User: A tyrosine on a strand, beside a leucine-bearing helix, marks this site on chemotaxis protein CheY from Treponema pallidum.

The target: MISKQDFPTINDRVPAGQKPNGAPYRVLVVDDSMFVSKQIGQILTSEGYEVADTAVDGVDGVEKYKAMSPGVDLVTMDITMPKMDGITALEKILEFDKNAKVVIISALGKEELVKKALLLGAKNYIVKPLDRKKVLERIASVLK

The starting 65-residue minibinder: MKKALKKLRRRLREIEEDMKEMIRILRKKGKATPERIERVVEFAAEQAEREVKKFLEEMKRAKKQ

In silico complex, binder last:
């Protein structure tokens, strides 16, 4: 039994992770879990995004954003990290660059943190567990 | 049944009030763009959906008794 997925498509689309000029959108991934960072990175690269760097905590994320600016198109930010939590990191990034595009990533049950992030200027949110389709949809909505 | 429905109505009212407060705060700061309002409304809708699912699960357990 042959599914339609076995046939090549004639009309290949530009991957969601590419700008109109063909260059990739560059994403900074901030998460204290290497497993989660790898998972996010694999989802992103599968659609043509470039993972510009990863950061292991909020302090690391803020420093890397500043060092690469204006070379980062979007940040994914875990809001429950140790040292400097994601809310604090979000504030500091937005203080540095008021146009920064930050998508927060939240554990289930952290609704108060998501509310705070949205009020501070986060552009979107994703709740774990990570679903490829939802991650890509929420990120793409910010880059339009 | 009546207890579970009353709890659901309370939770939905709380979600609505939280949503309204968030929009009020954004307006107060001059940052209530249509995009940001849409994000807040989407968040509230997702919370409400979860509460409805909890209610339906409670009704399912109550009918087993």
């Amino acid at each position: 039994m042959i599914s339609k997925q076995d046939f090549p498509t004639i009309n290949d689309r530009v991957p969601a992770g590419q700008k109109p000029n063909g260059a990739p959108y560059r994403v900074l991934v901030v998460d204290d879990s290497m497993f989660v960072s790898k998972q996010i990175g694999q989802i992103l690269t599968s659609e043509g995004y470039e993972v510009a760097d990863t950061a292991v905590d909020g302090v690391d994320g803020v420093e890397k954003y500043k060092a690469m600016s204006p070379g980062v198109d979007l940040v994914t930010m875990d809001i429950t990290m140790p040292k400097m939590d994601g809310i604090t990191a979000l504030e500091k990034i937005l203080e540095f660059d008021k146009n920064a595009k930050v998508v927060i990533i939240s554990a289930l049950g952290k609704e108060e943190l998501v509310k705070k992030a949205l009020l501070l200027g986060a552009k979107n949110y994703i709740v774990k567990p990570l679903d490829r389709k939802k991650v890509l949809e929420r990120i793409a909505s910010v880059l339009k | 049944m009546k207890k579970a429905l009353k709890k659901l109505r309370r939770r939905l009212r709380e979600i609505e009030e939280d949503m309204k407060e968030m929009i009020r705060i954004l307006r107060k700061k001059g940052k209530a763009t249509p995009e940001r309002i849409e994000r807040v409304v989407e968040f509230a809708a997702e919370q409400a959906e979860r509460e409805v699912k909890k209610f339906l699960e409670e009704m399912k357990r109550a009918k087993k008794q």

How do they meet?

Expert: All structures and binding outcomes here are computed, not measured. On the binder's first helix, Met22, Ile25 and Leu26 gather around target Leu119, and Asp18 pairs with target Lys115. On its second, Phe43 lies between the target's helix and that tyrosine, Tyr125. Binder Arg36 and Arg39 hydrogen-bond to the target backbone, while Glu46 reaches target Tyr125 and Arg138.

User: In the model, does Arg9Leu + Arg27Lys tighten or loosen the complex?

Expert: Neither; the modelled complex is about as tight, so the starting design remains the baseline. Neither first-helix position has a lasting contact with the target, before or after.

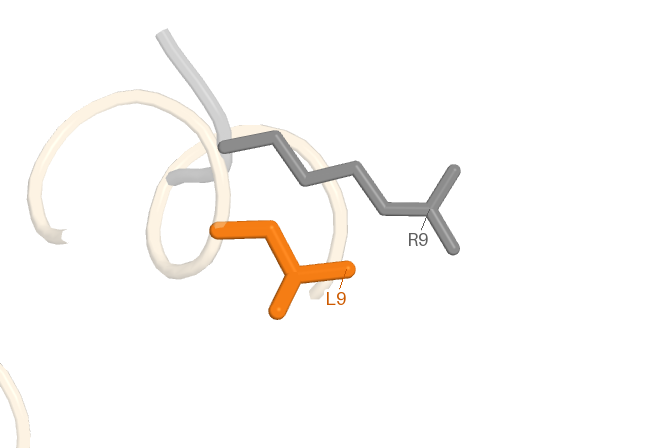
Arg9Leu, with the old side chain gray and the new one orange; target residues, blue in close-ups, are too distant to appear. Only one of the repeated predictions is pictured each time, with dashes for its possible hydrogen bonds; the text follows the consensus of the predictions, so the two can differ.

User: Would you expect Arg36Leu + Arg39Asn to destabilise the complex?

Expert: Yes, it is likely destabilised. Binder Arg36 hydrogen-bonds to the backbone of target Leu118 and Leu119, which a leucine side chain cannot do. Asn39 keeps the bond to target Lys123 but gives up the packing against Lys123 and Asn124. Either loss could matter.

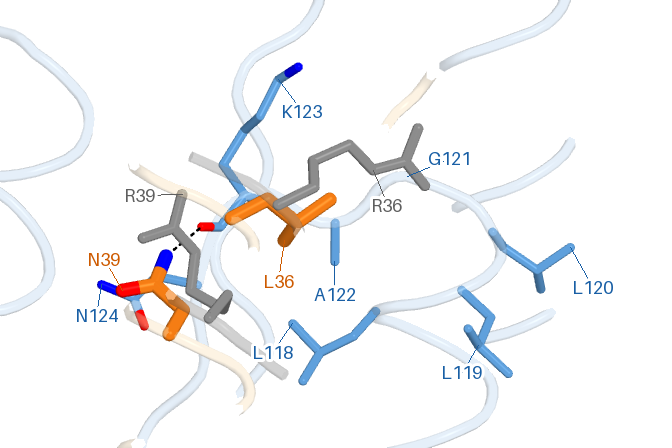
Arg36Leu + Arg39Asn beside target Leu118 through Asn124.

User: Briefly, what is the expected effect of Met22Gln + Arg39Tyr on binding?

Expert: It is expected to diminish binding greatly. Binder Met22 rests against target Lys115, Leu118 and Leu119, a greasy surface that polar glutamine may suit poorly. But Arg39 is replaced too, and the variant cannot be placed reliably, so the cause is uncertain.

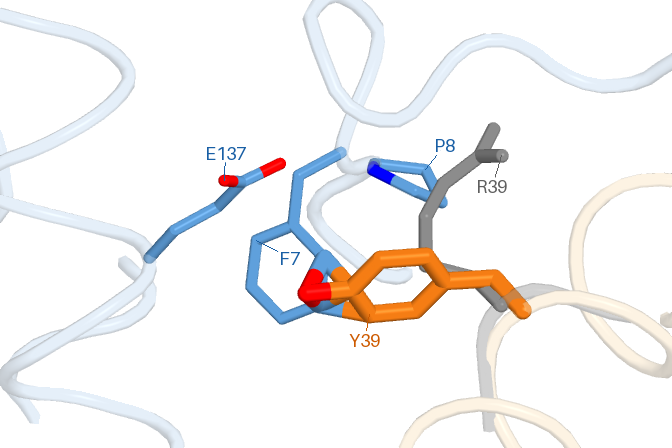
Arg39Tyr, with the old binder laid onto the new pose, near target Phe7, Pro8 and Glu137.

User: Say we engineer Leu26Trp into the binder. Gain, loss, or no real change?

Expert: A predicted loss. Leucine touches target Leu119, whereas tryptophan lies against Gly121, and binder Arg36 loses its backbone hydrogen bonds. The large ring probably crowds this end of the target helix.

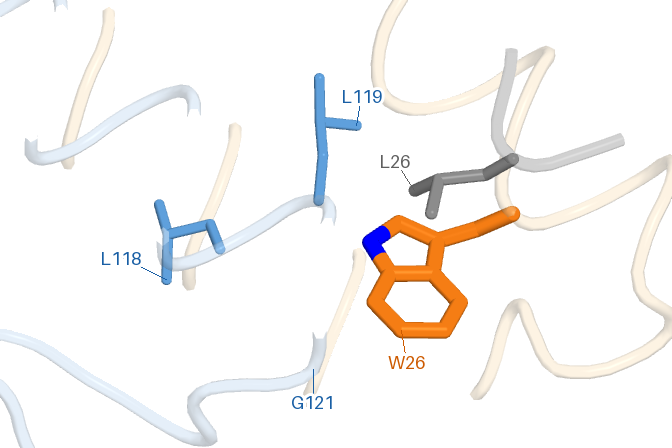
Leu26Trp with target Leu118, Leu119 and Gly121.

User: Will Asp18Thr let the binder engage the target more strongly?

Expert: Yes, more strongly in the prediction, and this becomes the baseline. Aspartate forms a salt bridge with target Lys115 but sits near the negative Glu112. Threonine packs against Lys115, while binder Glu21 takes over the bridge. The benefit plausibly comes from shedding a repulsion while keeping a charge pair.

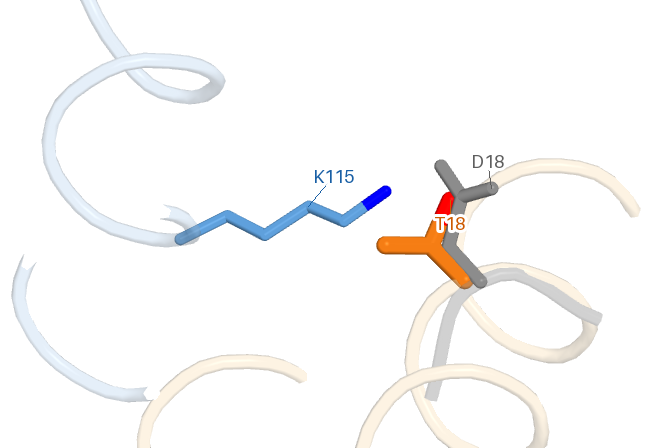
Asp18Thr beside target Lys115.

User: Does Glu42Tyr + Glu46Asp tighten or loosen the modelled complex?

Expert: Neither; predicted binding is about the same, and the baseline stays. Binder position 42 only grazes target Tyr125 with either side chain. The shorter Asp46 preserves the hydrogen bond to target Tyr125 and the salt bridge with Arg138.

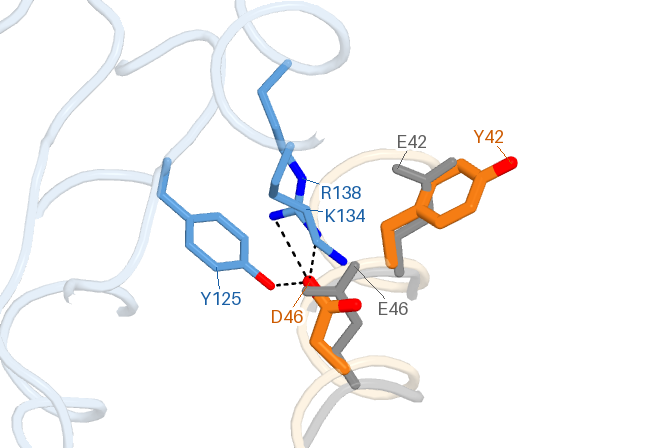
Glu42Tyr + Glu46Asp with target Tyr125, Lys134 and Arg138.

User: Would you expect Arg39Leu + Gln47Thr + Ala48Lys to destabilise the complex?

Expert: No, it is likely stabilised, and all three carry forward. Binder Leu39 trades a backbone hydrogen bond for broader packing across target Leu118, Lys123, Asn124 and Tyr125. Thr47 makes less contact with target Glu111 than glutamine does, and position 48 stays off the interface. Leucine's nonpolar fit is a reasonable explanation, though this step does not isolate it.

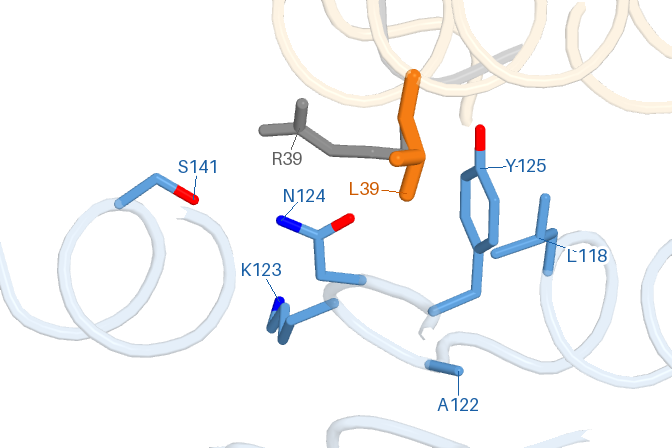
Arg39Leu among target Leu118, Lys123, Asn124 and Tyr125.

User: In short, what should Lys6Arg + Glu46Asp do to binding?

Expert: The pair is expected to enhance binding, and joins the baseline. The contacts do not explain why: binder position 6 has no lasting partner, and either acid at 46 engages target Tyr125 and Arg138. Glu46Asp also appears in an earlier neutral pair, so it cannot take sole credit.

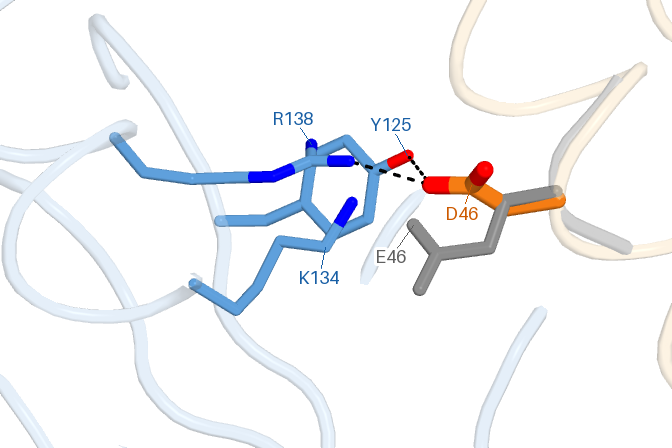
Glu46Asp near target Tyr125, Lys134 and Arg138.

User: Say we introduce Ile25Glu + Lys53Glu. Gain, loss, or no real change?

Expert: A loss, by the model. Binder Glu25 still touches target Leu119, but puts a charge against a nonpolar side chain, which is probably unfavorable. Position 53 makes no regular contact. The binder shifts toward target Glu111, with Met22 and Arg36 letting go of target Leu119, and Leu39 of target Leu118.

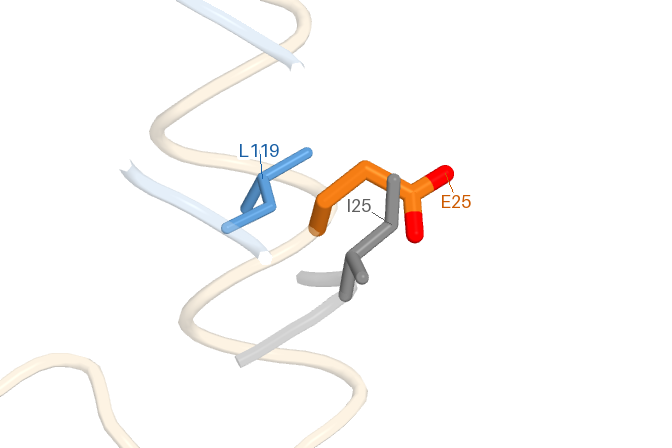
Ile25Glu beside target Leu119.

User: Will Met22Tyr + Asp46Trp + Arg50Lys let the binder engage more strongly?

Expert: No, it is predicted to engage far less strongly, with no trustworthy placement. All three binder positions have roles in the baseline: Met22 covers the target's leucines, Asp46 holds target Tyr125 and Arg138, and Arg50 pairs with target Glu111. Added bulk and the missing acid are plausible causes, but cannot be separated.

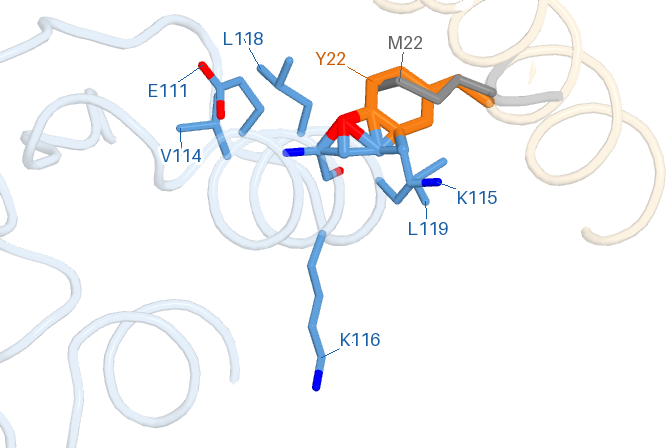
Met22Tyr with target Glu111, Val114, Lys115, Leu118 and Leu119.

User: In the model, does Lys29Arg + Leu39Arg tighten or loosen the complex?

Expert: Neither; the modelled complex holds about equally well, and neither substitution is kept. Returning to arginine at binder position 39 sacrifices packing against target Leu118 and Tyr125. Arg29 adds a hydrogen bond to the backbone of target Leu119, which may compensate.

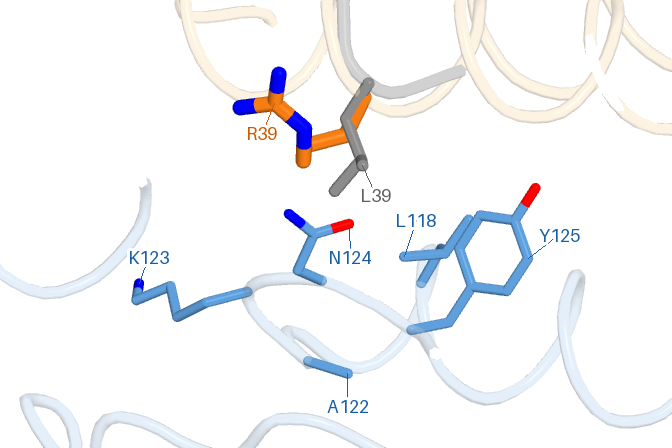
Leu39Arg with target Leu118 and Ala122 through Tyr125.

User: Would you expect Arg27Lys + Leu39Arg + Asp46Glu to destabilise the complex?

Expert: Yes, it is likely destabilised. Binder Arg39 now packs only against target Asn124, while Glu46 keeps the acid's partners and position 27 remains out of contact. Reduced packing, this time without a new bond from Arg29, fits the result, although the longer acid may contribute.

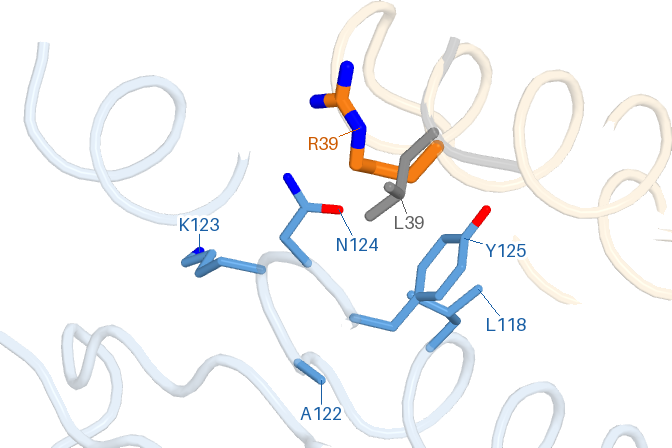
Leu39Arg beside target Leu118, Lys123, Asn124 and Tyr125.

User: I need a short answer: what is the expected effect of Lys29Tyr?

Expert: It is expected to diminish binding greatly. Neither side chain holds a steady contact, yet binder Met22 and Arg36 lose target Leu119, and binder Leu39 loses target Leu118. Binder Glu21 also ends up near the like-charged target Glu112. The ring seems to disturb the binder's seating indirectly, though the contacts do not show how.

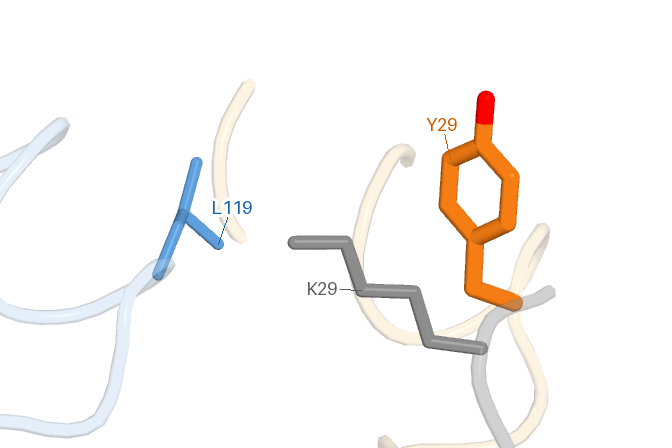
Lys29Tyr near target Leu119.

User: Say we engineer in Glu38Ala + Glu42Gln. Gain, loss, or no real change?

Expert: A slight predicted gain, and both are kept. Binder position 38 is off the interface. Position 42 loses a backbone hydrogen bond to target Tyr125 and merely brushes Asn124, Tyr125 and Arg138, while binder Leu39 slips off that tyrosine. These contacts do not account for the gain.

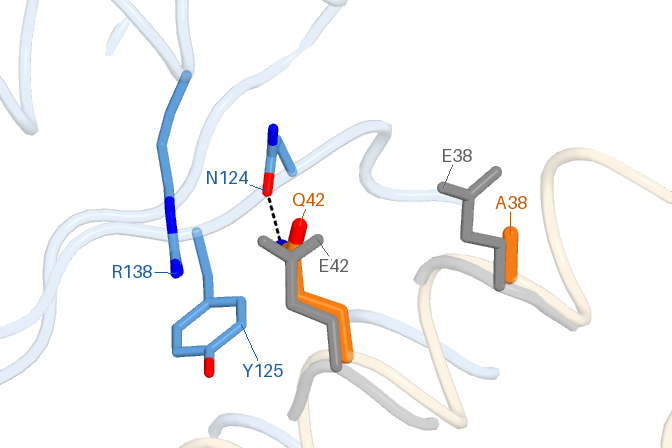
Glu38Ala + Glu42Gln with target Asn124, Tyr125 and Arg138.

User: Which design is best overall?

Expert: The one carrying Lys6Arg + Asp18Thr + Glu38Ala + Arg39Leu + Glu42Gln + Glu46Asp + Gln47Thr + Ala48Lys. It is predicted to bind far better than the start, with a confidently modelled interface.

Its sequence: MKKALRKLRRRLREIEETMKEMIRILRKKGKATPERIALVVQFAADTKEREVKKFLEEMKRAKKQ

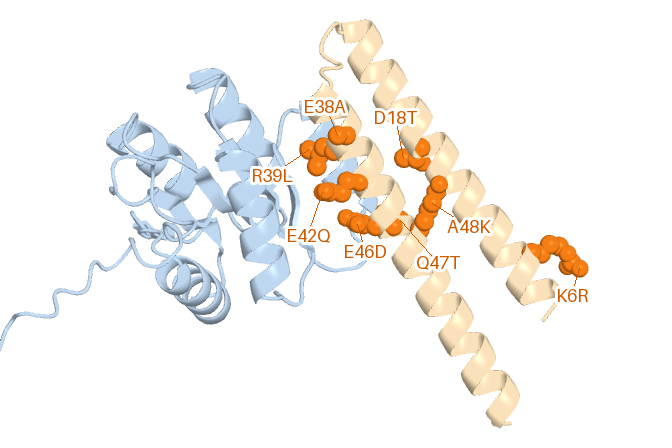
The final complex, with the target pale blue, the binder pale orange and side chains that differ from the start as orange spheres.

User: What does this target want from a binder?

Expert: The predictions favor a nonpolar centre: binder Met22, Ile25 and Leu26 around target Leu119, with Leu39 and Phe43 spanning target Leu118 and the neighboring strand. Phe43 is never varied, so its role rests on contacts alone.

Around that centre, they favor matched polar groups. Binder Arg36 bonds to the backbone at the end of the target helix, and an acid at 46, aspartate in the best design, meets target Tyr125 and Arg138. Binder Glu21 and a neutral Thr18 flank target Lys115, and binder Arg50 pairs with target Glu111.

They disfavor tryptophan at binder position 26 and tyrosine at 29. With less certainty, because the substitutions come in groups, they also argue against an acid at 25, replacing Met22 or Arg36, and exchanging the acid at 46 for a bulky ring.